# Mutating a minibinder against a Nitrospira radical SAM protein

The target is a radical SAM core domain-containing protein from Nitrospira sp. KM1.

Target sequence, possibly a single domain: MNYDLMKDLVGMGANLTMNTTVNYDQLMDLLAIAKVSGSHITIGFAVSYDHLRELATIGGNQITFVL

Starting binder: SKKLIKRLIKAYAKALKRYLKKILKKDEKDESAKEFYDFAVDVEEIFNENEEISDEKLEKILERAEKIYKKIKEEELKKQIKELIKALKKLKNN

The predicted pose of the binder on its target:
Amino acid sequence: MNYDLMKDLVGMGANLTMNTTVNYDQLMDLLAIAKVSGSHITIGFAVSYDHLRELATIGGNQITFVL
Amino acid sequence: SKKLIKRLIKAYAKALKRYLKKILKKDEKDESAKEFYDFAVDVEEIFNENEEISDEKLEKILERAEKIYKKIKEEELKKQIKELIKALKKLKNN
């Protein structure tokens, strides 16, 4: 999956379910775009406990974790 | 935490840059979009560094963002600047 395409889709308002890993900075960038567009993001891969807490703080009801 | 807020500000600056670059690609002579793009670049550079940001510098960034917000007519761009302003204010108050 092309990361630039992910940014485009989120920016257009599409919800994103991610089954492949991106790095934390890429997640933050996607989430920043989603905060403006209203998109929801589902993270289907493992992230560290500290990153989970940070992403939840920022994402609120716009983010879903598969634990 | 201040580290998390800084990462968010950088991410908003990158999103703003990306959006404005698309506008400038369609109309390279849009002086307002150029001004806003240059602002986004400046914010990204400032928050890309591992150095602390002085209260004075943070206030100047915030003043500039508020002025830009008042100039924007397009709703999506207004939303992007508003989210950046919220994050900047949150950093100032922490």

All structures and binding outcomes here are computed predictions, not measurements.

## Step 1: L4E and E76V

Problem: Binder L4, in helix 1, packs against target E54 and I58, while binder E76, in helix 4, grazes target G11 and V36. Do L4E and E76V leave predicted binding better or worse than the starting design's?

Solution: Worse. No reliable pose emerges, and the starting design remains the incumbent. A glutamate beside target E54 may be repelled, though either mutation could be responsible.

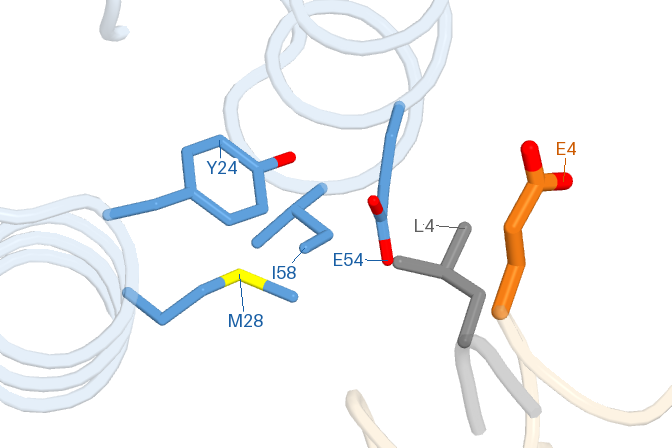
L4E near target Y24, M28, E54 and I58, with the old side chain gray, the new one orange and target residues blue. The close-ups each come from a single predicted structure, whose polar contacts are dashed; a bond that most other predictions lack is treated as absent in the text.

## Step 2: L8F

Problem: Binder L8, in helix 1, only brushes target M28 and I58. Would L8F make a stronger or weaker predicted binder?

Solution: Much stronger, it seems, and it becomes the incumbent. F8 packs on target I58, binder A15 gains target A32 and I33, and binder Y12 shifts from A32 to V36. The larger ring probably fills hydrophobic space that leucine leaves open.

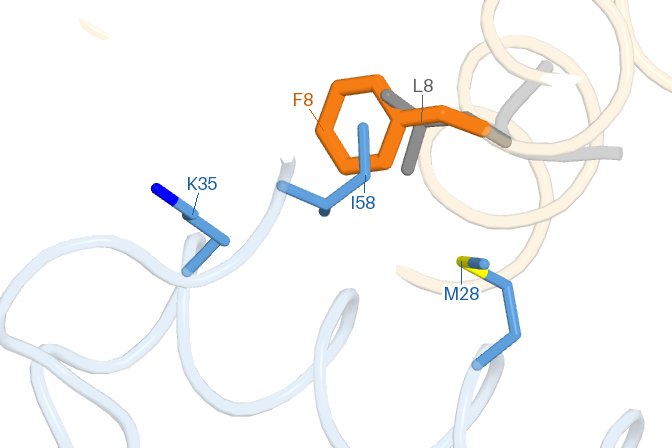
L8F with target M28, K35 and I58.

## Step 3: R7E and K14R

Problem: In helix 1, binder R7 lies against target Y24 and M28 and salt-bridges D25. Binder K14 packs and pairs with target D29. Do R7E and K14R sacrifice predicted binding strength?

Solution: Yes, strength is sacrificed. R14 keeps the D29 bridge, but E7 makes no lasting contact. Placing a negative charge near target D25 is the likelier cause.

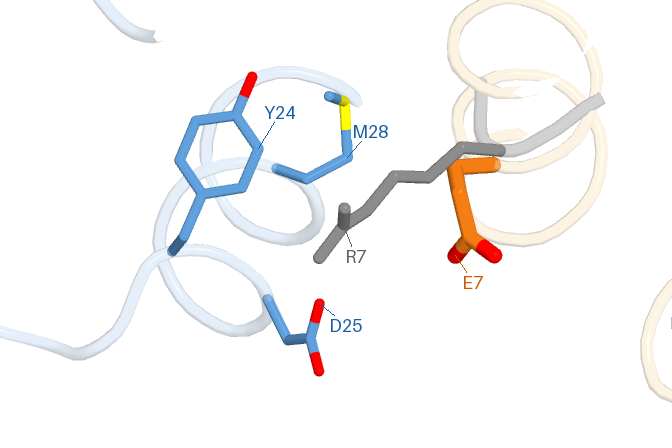
R7E with target Y24, D25 and M28.

## Step 4: A11E and Y12A

Problem: Midway along helix 1, binder A11 rests on target M28, and binder Y12 on target K35 and V36. Any predicted binding penalty from A11E with Y12A?

Solution: Yes, a large one, with no dependable pose. Crowding a charge against methionine and removing an aromatic ring could each disrupt the packing.

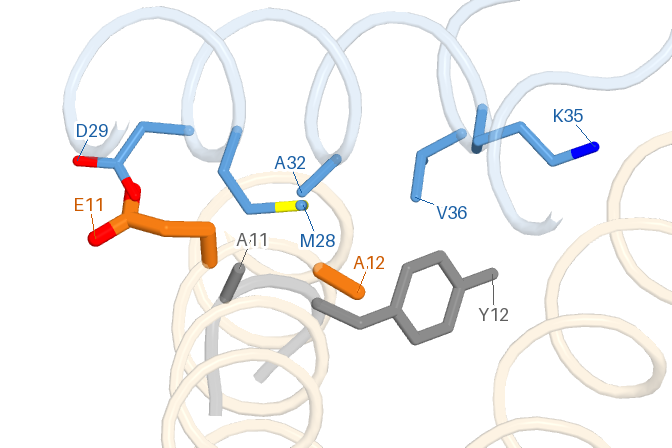
A11E and Y12A with target M28, D29, A32, K35 and V36.

## Step 5: L4Q and Q80P

Problem: Binder L4 touches target E54, T57 and I58. Binder Q80, in helix 4, packs on target V36 and hydrogen-bonds to its backbone. True or false: with L4Q and Q80P, predicted binding falls below the incumbent's.

Solution: True. Q4 retains only target E54, and P80 loses contact. Glutamine may suit the nonpolar patch poorly, and proline may distort helix 4.

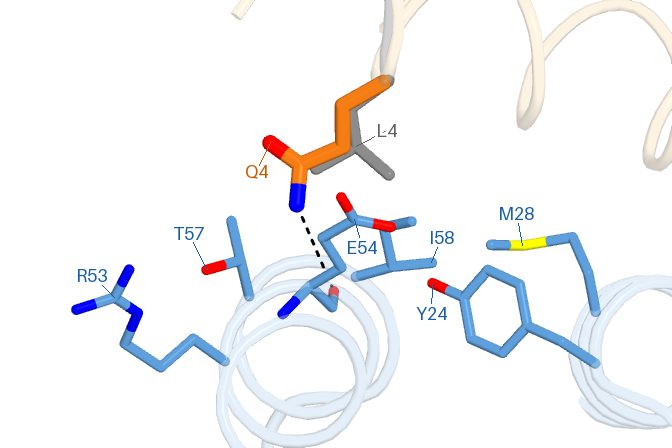
L4Q with target Y24, E54, T57 and I58.

## Step 6: L4K

Problem: Binder L4 sits against target E54, T57 and I58. Does L4K reduce predicted affinity?

Solution: Yes, it seems to fall sharply. K4 moves to target Y24 and salt-bridges D25, while binder A11 loses target M28 and binder K14 loses its bridge to D29. The new charge pair apparently comes at the cost of helix 1's placement.

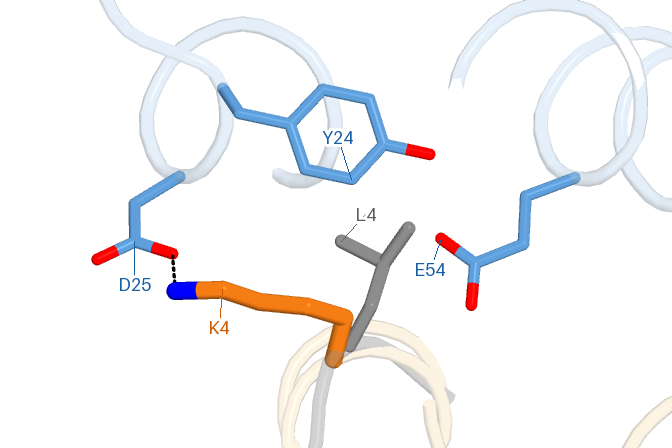
L4K with target Y24, D25 and E54, the old binder overlaid on the new pose.

## Step 7: K22H

Problem: Binder K22, in helix 1, just reaches target G11. Does K22H leave predicted binding better or worse?

Solution: Neither; it looks about equal, so the incumbent stays. H22 has no stable contact, and binder Y12 loses target K35. Position 22 is probably too peripheral to matter much.

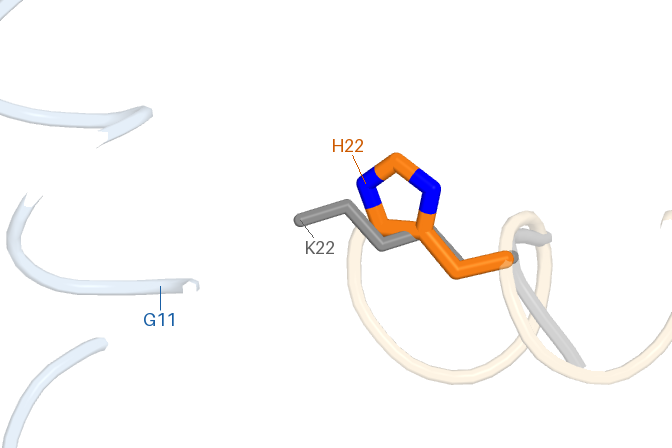
K22H with target G11.

## Step 8: R7K and K92I

Problem: Binder R7 packs on target Y24 and M28 and pairs with D25. Binder K92, in helix 4, has no regular contact. Would R7K with K92I be a stronger or weaker predicted binder?

Solution: Stronger, it seems, and both mutations carry forward. Binder K7 keeps target D25 and M28, while I92 stays off the interface. Binder L4 trades target T57 and I58 for Y24, H51 and a backbone hydrogen bond to E54. Binder R18 also moves away from the like-charged target K7. Helix 1 may settle more comfortably, but neither mutation can be credited alone.

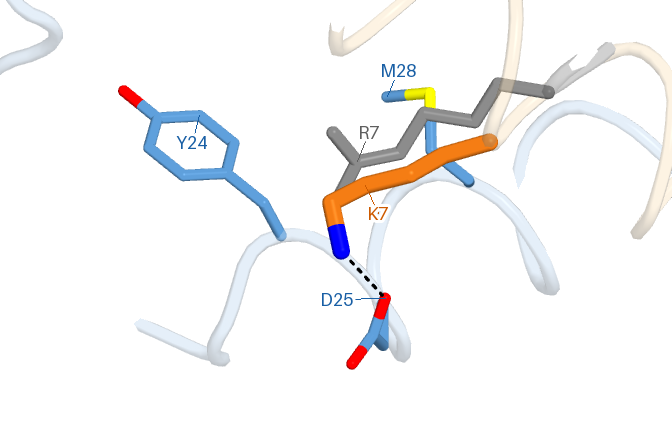
R7K with target Y24, D25 and M28.

## Step 9: L4P and K14R

Problem: Binder L4 now contacts target Y24, H51, E54 and L55, with a backbone hydrogen bond to E54. Binder K14 pairs with target D29. Do L4P and K14R sacrifice predicted strength?

Solution: Yes. R14 preserves the salt bridge, but P4 touches only target E54, and binder I5 loses its hold on target E54 and I58. Proline, lacking both leucine's reach and a backbone NH, is the likelier cause.

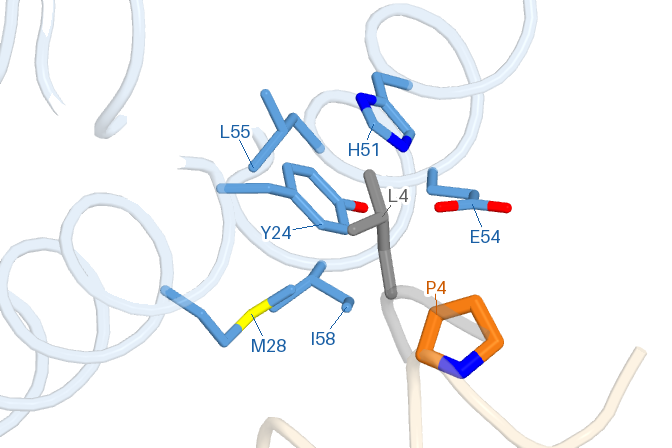
L4P with target Y24, H51, E54 and L55.

## Step 10: E76T

Problem: Binder E76, in helix 4, skims target V36. Any predicted binding penalty from E76T?

Solution: Yes, a penalty. T76 makes no lasting contact, and distant binder L4 exchanges target Y24 and H51 for I58. These contacts offer no clear explanation, though threonine's weaker preference for helices might contribute.

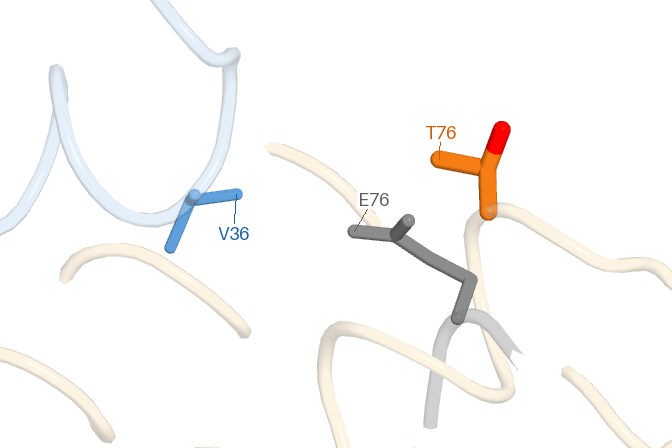
E76T with target V36.

## Step 11: L4P and K90E

Problem: Binder L4 nestles among target Y24, H51, E54 and L55, and binder K90, in helix 4, leans on target T57. True or false: with L4P and K90E, predicted binding falls below the incumbent's.

Solution: True. P4 again keeps only target E54, and E90 loses T57. The repeated pattern points toward proline, although the charge reversal may also cost something.

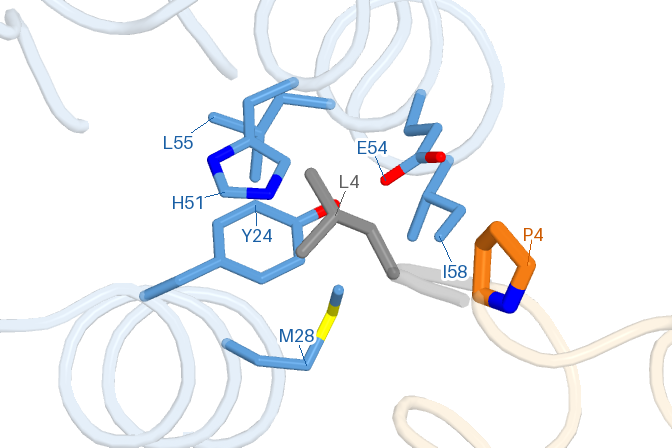
L4P with target Y24, H51, E54 and L55.

## Step 12: Y12L

Problem: Binder Y12 lies across target K35 and V36. Does Y12L reduce predicted affinity?

Solution: Yes, it seems to decrease. L12 only grazes target A32 and V36. Leucine is hydrophobic but probably too short to cover this surface as the ring does.

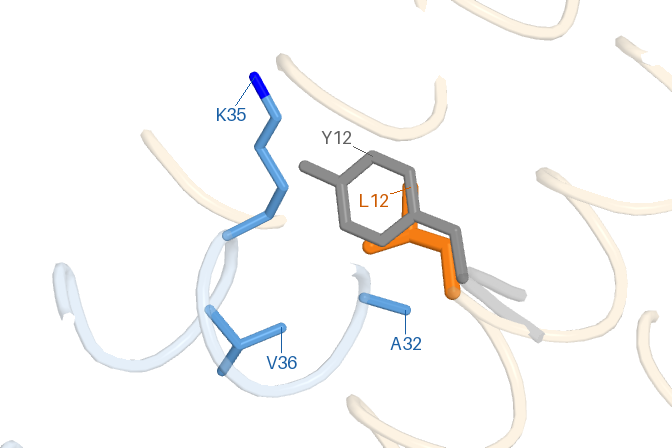
Y12L with target A32, K35 and V36.

## Step 13: F8Y and Y12F

Problem: Binder F8 packs on target L31, A32, K35 and I58, and binder Y12 on target K35 and V36. Do F8Y and Y12F leave predicted binding better or worse?

Solution: Worse. Y8 loses target K35, F12 adds A32, and binder I5 loses target I58. A hydroxyl may be unwelcome in the hydrophobic site around position 8, or missed at position 12; the paired swap cannot distinguish these.

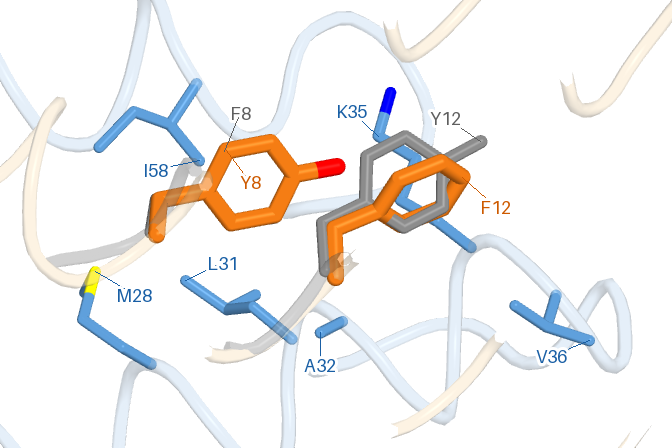
F8Y and Y12F with target L31, A32, K35, V36 and I58.

## Step 14: K7V and L16F

Problem: Binder K7 pairs with target D25 and touches M28. Binder L16, also in helix 1, meets target V36. Would K7V with L16F be a stronger or weaker predicted binder?

Solution: Much weaker, it seems, with no trustworthy pose. Valine cannot form the salt bridge, and phenylalanine may crowd its neighbors, so either could be responsible.

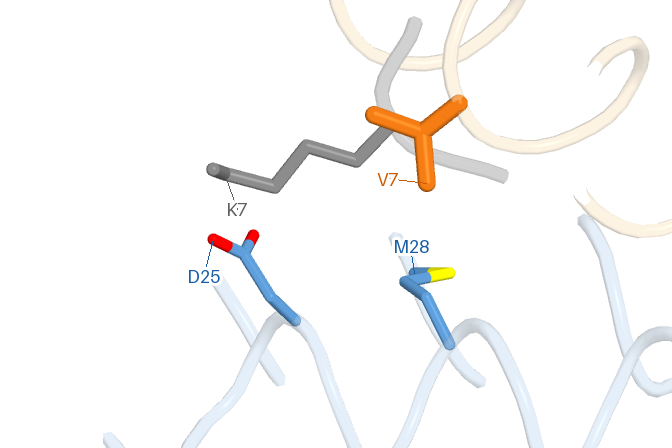
K7V with target D25 and M28.

## Step 15: L4R and A11M

Problem: Binder L4 contacts target Y24, H51, E54 and L55, and binder A11 sits against target M28 and D29. Do L4R and A11M sacrifice predicted strength?

Solution: Yes, heavily, and no convincing pose forms. Arginine may disturb position 4 as lysine does, while methionine may be too bulky for alanine's space.

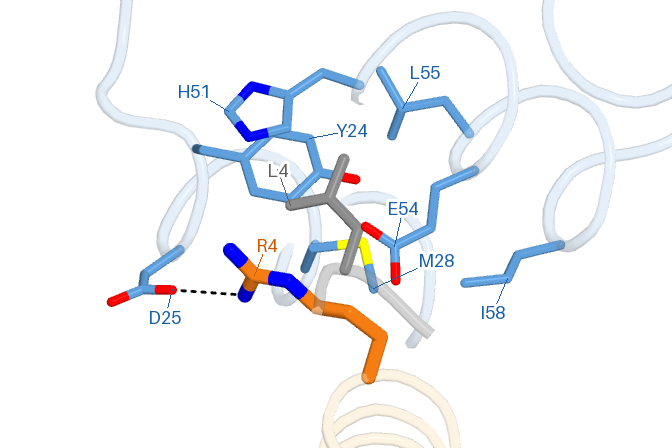
L4R with target Y24, D25, H51, E54 and L55.

## Step 16: S1V and L4V

Problem: Binder S1, in the opening loop, brushes target E54, while binder L4 packs on target Y24, H51, E54 and L55. Any predicted binding penalty from S1V with L4V?

Solution: Yes, a penalty. V1 has no stable contact, and V4 reaches only target E54. The shorter side chain at position 4 is a plausible cause, though not isolated here.

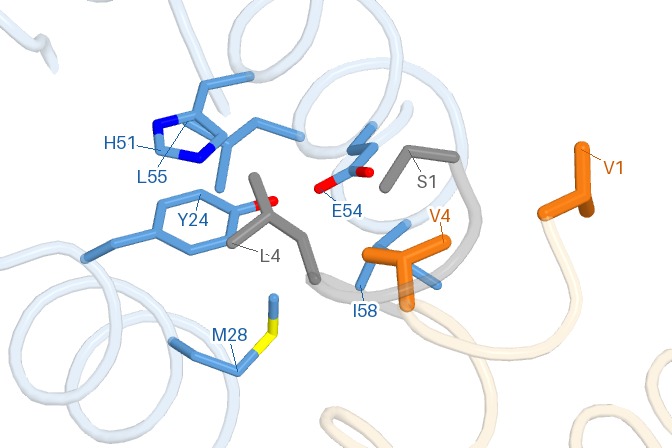
L4V and S1V with target Y24, H51, E54 and L55.

## Step 17: L4V

Problem: Binder L4 touches target Y24, H51, E54 and L55, and binder S1 is left unchanged. True or false: with L4V alone, predicted binding falls below the incumbent's.

Solution: True, so this mutation suffices for a loss. V4 keeps only target E54, binder I5 loses target I58, and binder F8 exchanges target L31 for M28. Hydrophobicity alone seems insufficient without leucine's length and shape.

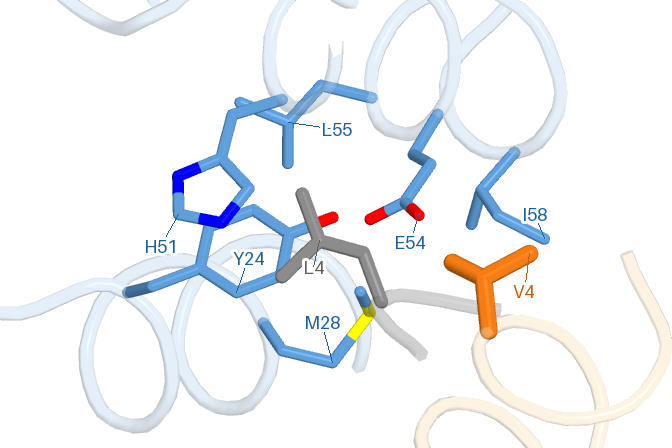
L4V with target Y24, H51, E54 and L55.

## Step 18: F8I and D27N

Problem: Binder F8 rests among target L31, A32, K35 and I58. Binder D27, in a loop, has no regular contact. Do F8I and D27N reduce predicted affinity?

Solution: Yes, it seems to drop steeply. I8 retains only target I58, and N27 remains off the interface. Losing the ring is the likelier cause, consistent with the gain from L8F.

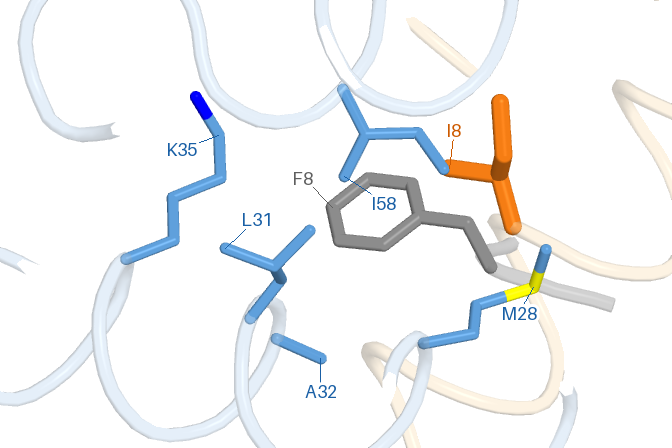
F8I with target M28, L31, A32, K35 and I58.

## Step 19: I72A and Q80A

Problem: Binder I72, in a loop, makes no lasting target contact. Binder Q80 packs on target V36 and hydrogen-bonds to the backbone of target K35. Do I72A and Q80A leave predicted binding better or worse?

Solution: Better, and this becomes the incumbent. Neither alanine holds a contact, but binder L4 returns from target Y24 and H51 to T57 and I58, and binder K7 gains target Y24. Q80's hydrogen bond appears dispensable. The contacts do not show why the pair helps or which mutation matters.

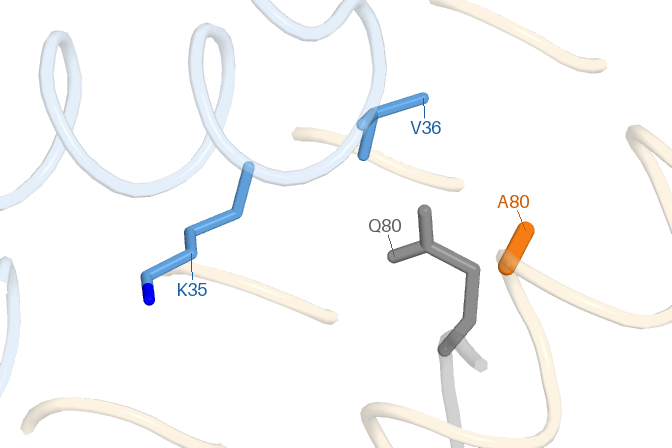
Q80A with target K35 and V36.

## What this target wants from a binder

The best design carries R7K, L8F, I72A, Q80A and K92I. It has a confidently modeled interface and is predicted to bind far better than the starting design.

Final binder: SKKLIKKFIKAYAKALKRYLKKILKKDEKDESAKEFYDFAVDVEEIFNENEEISDEKLEKILERAEKIYKKAKEEELKKAIKELIKALKKLINN

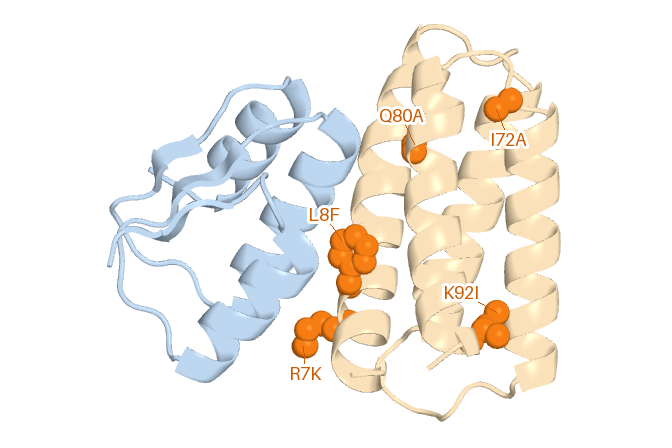
The final complex, with the target pale blue, the binder pale orange and mutated side chains shown as orange spheres.

The predictions favor an interface carried by binder helix 1 and centered on hydrophobic packing. They prefer leucine at position 4, against target E54, T57 and I58; phenylalanine at 8, against target M28, A32, K35 and I58; and tyrosine at 12, across target A32, K35 and V36. Small binder A11 and A15 fit against target M28 and A32/I33, respectively, and binder Y19 adds packing on target V36.

Alongside this patch, the models favor positive side chains facing the target's aspartates: binder K7 with D25, K14 with D29, and R18 with D8, although R18 also lies near the positive target K7.

The predictions argue against charged, polar or shorter residues at binder position 4, and against aliphatic replacements for the rings at 8 and 12. On evidence from paired mutations only, they also discourage enlarging position 11 or removing the positive charge at 7.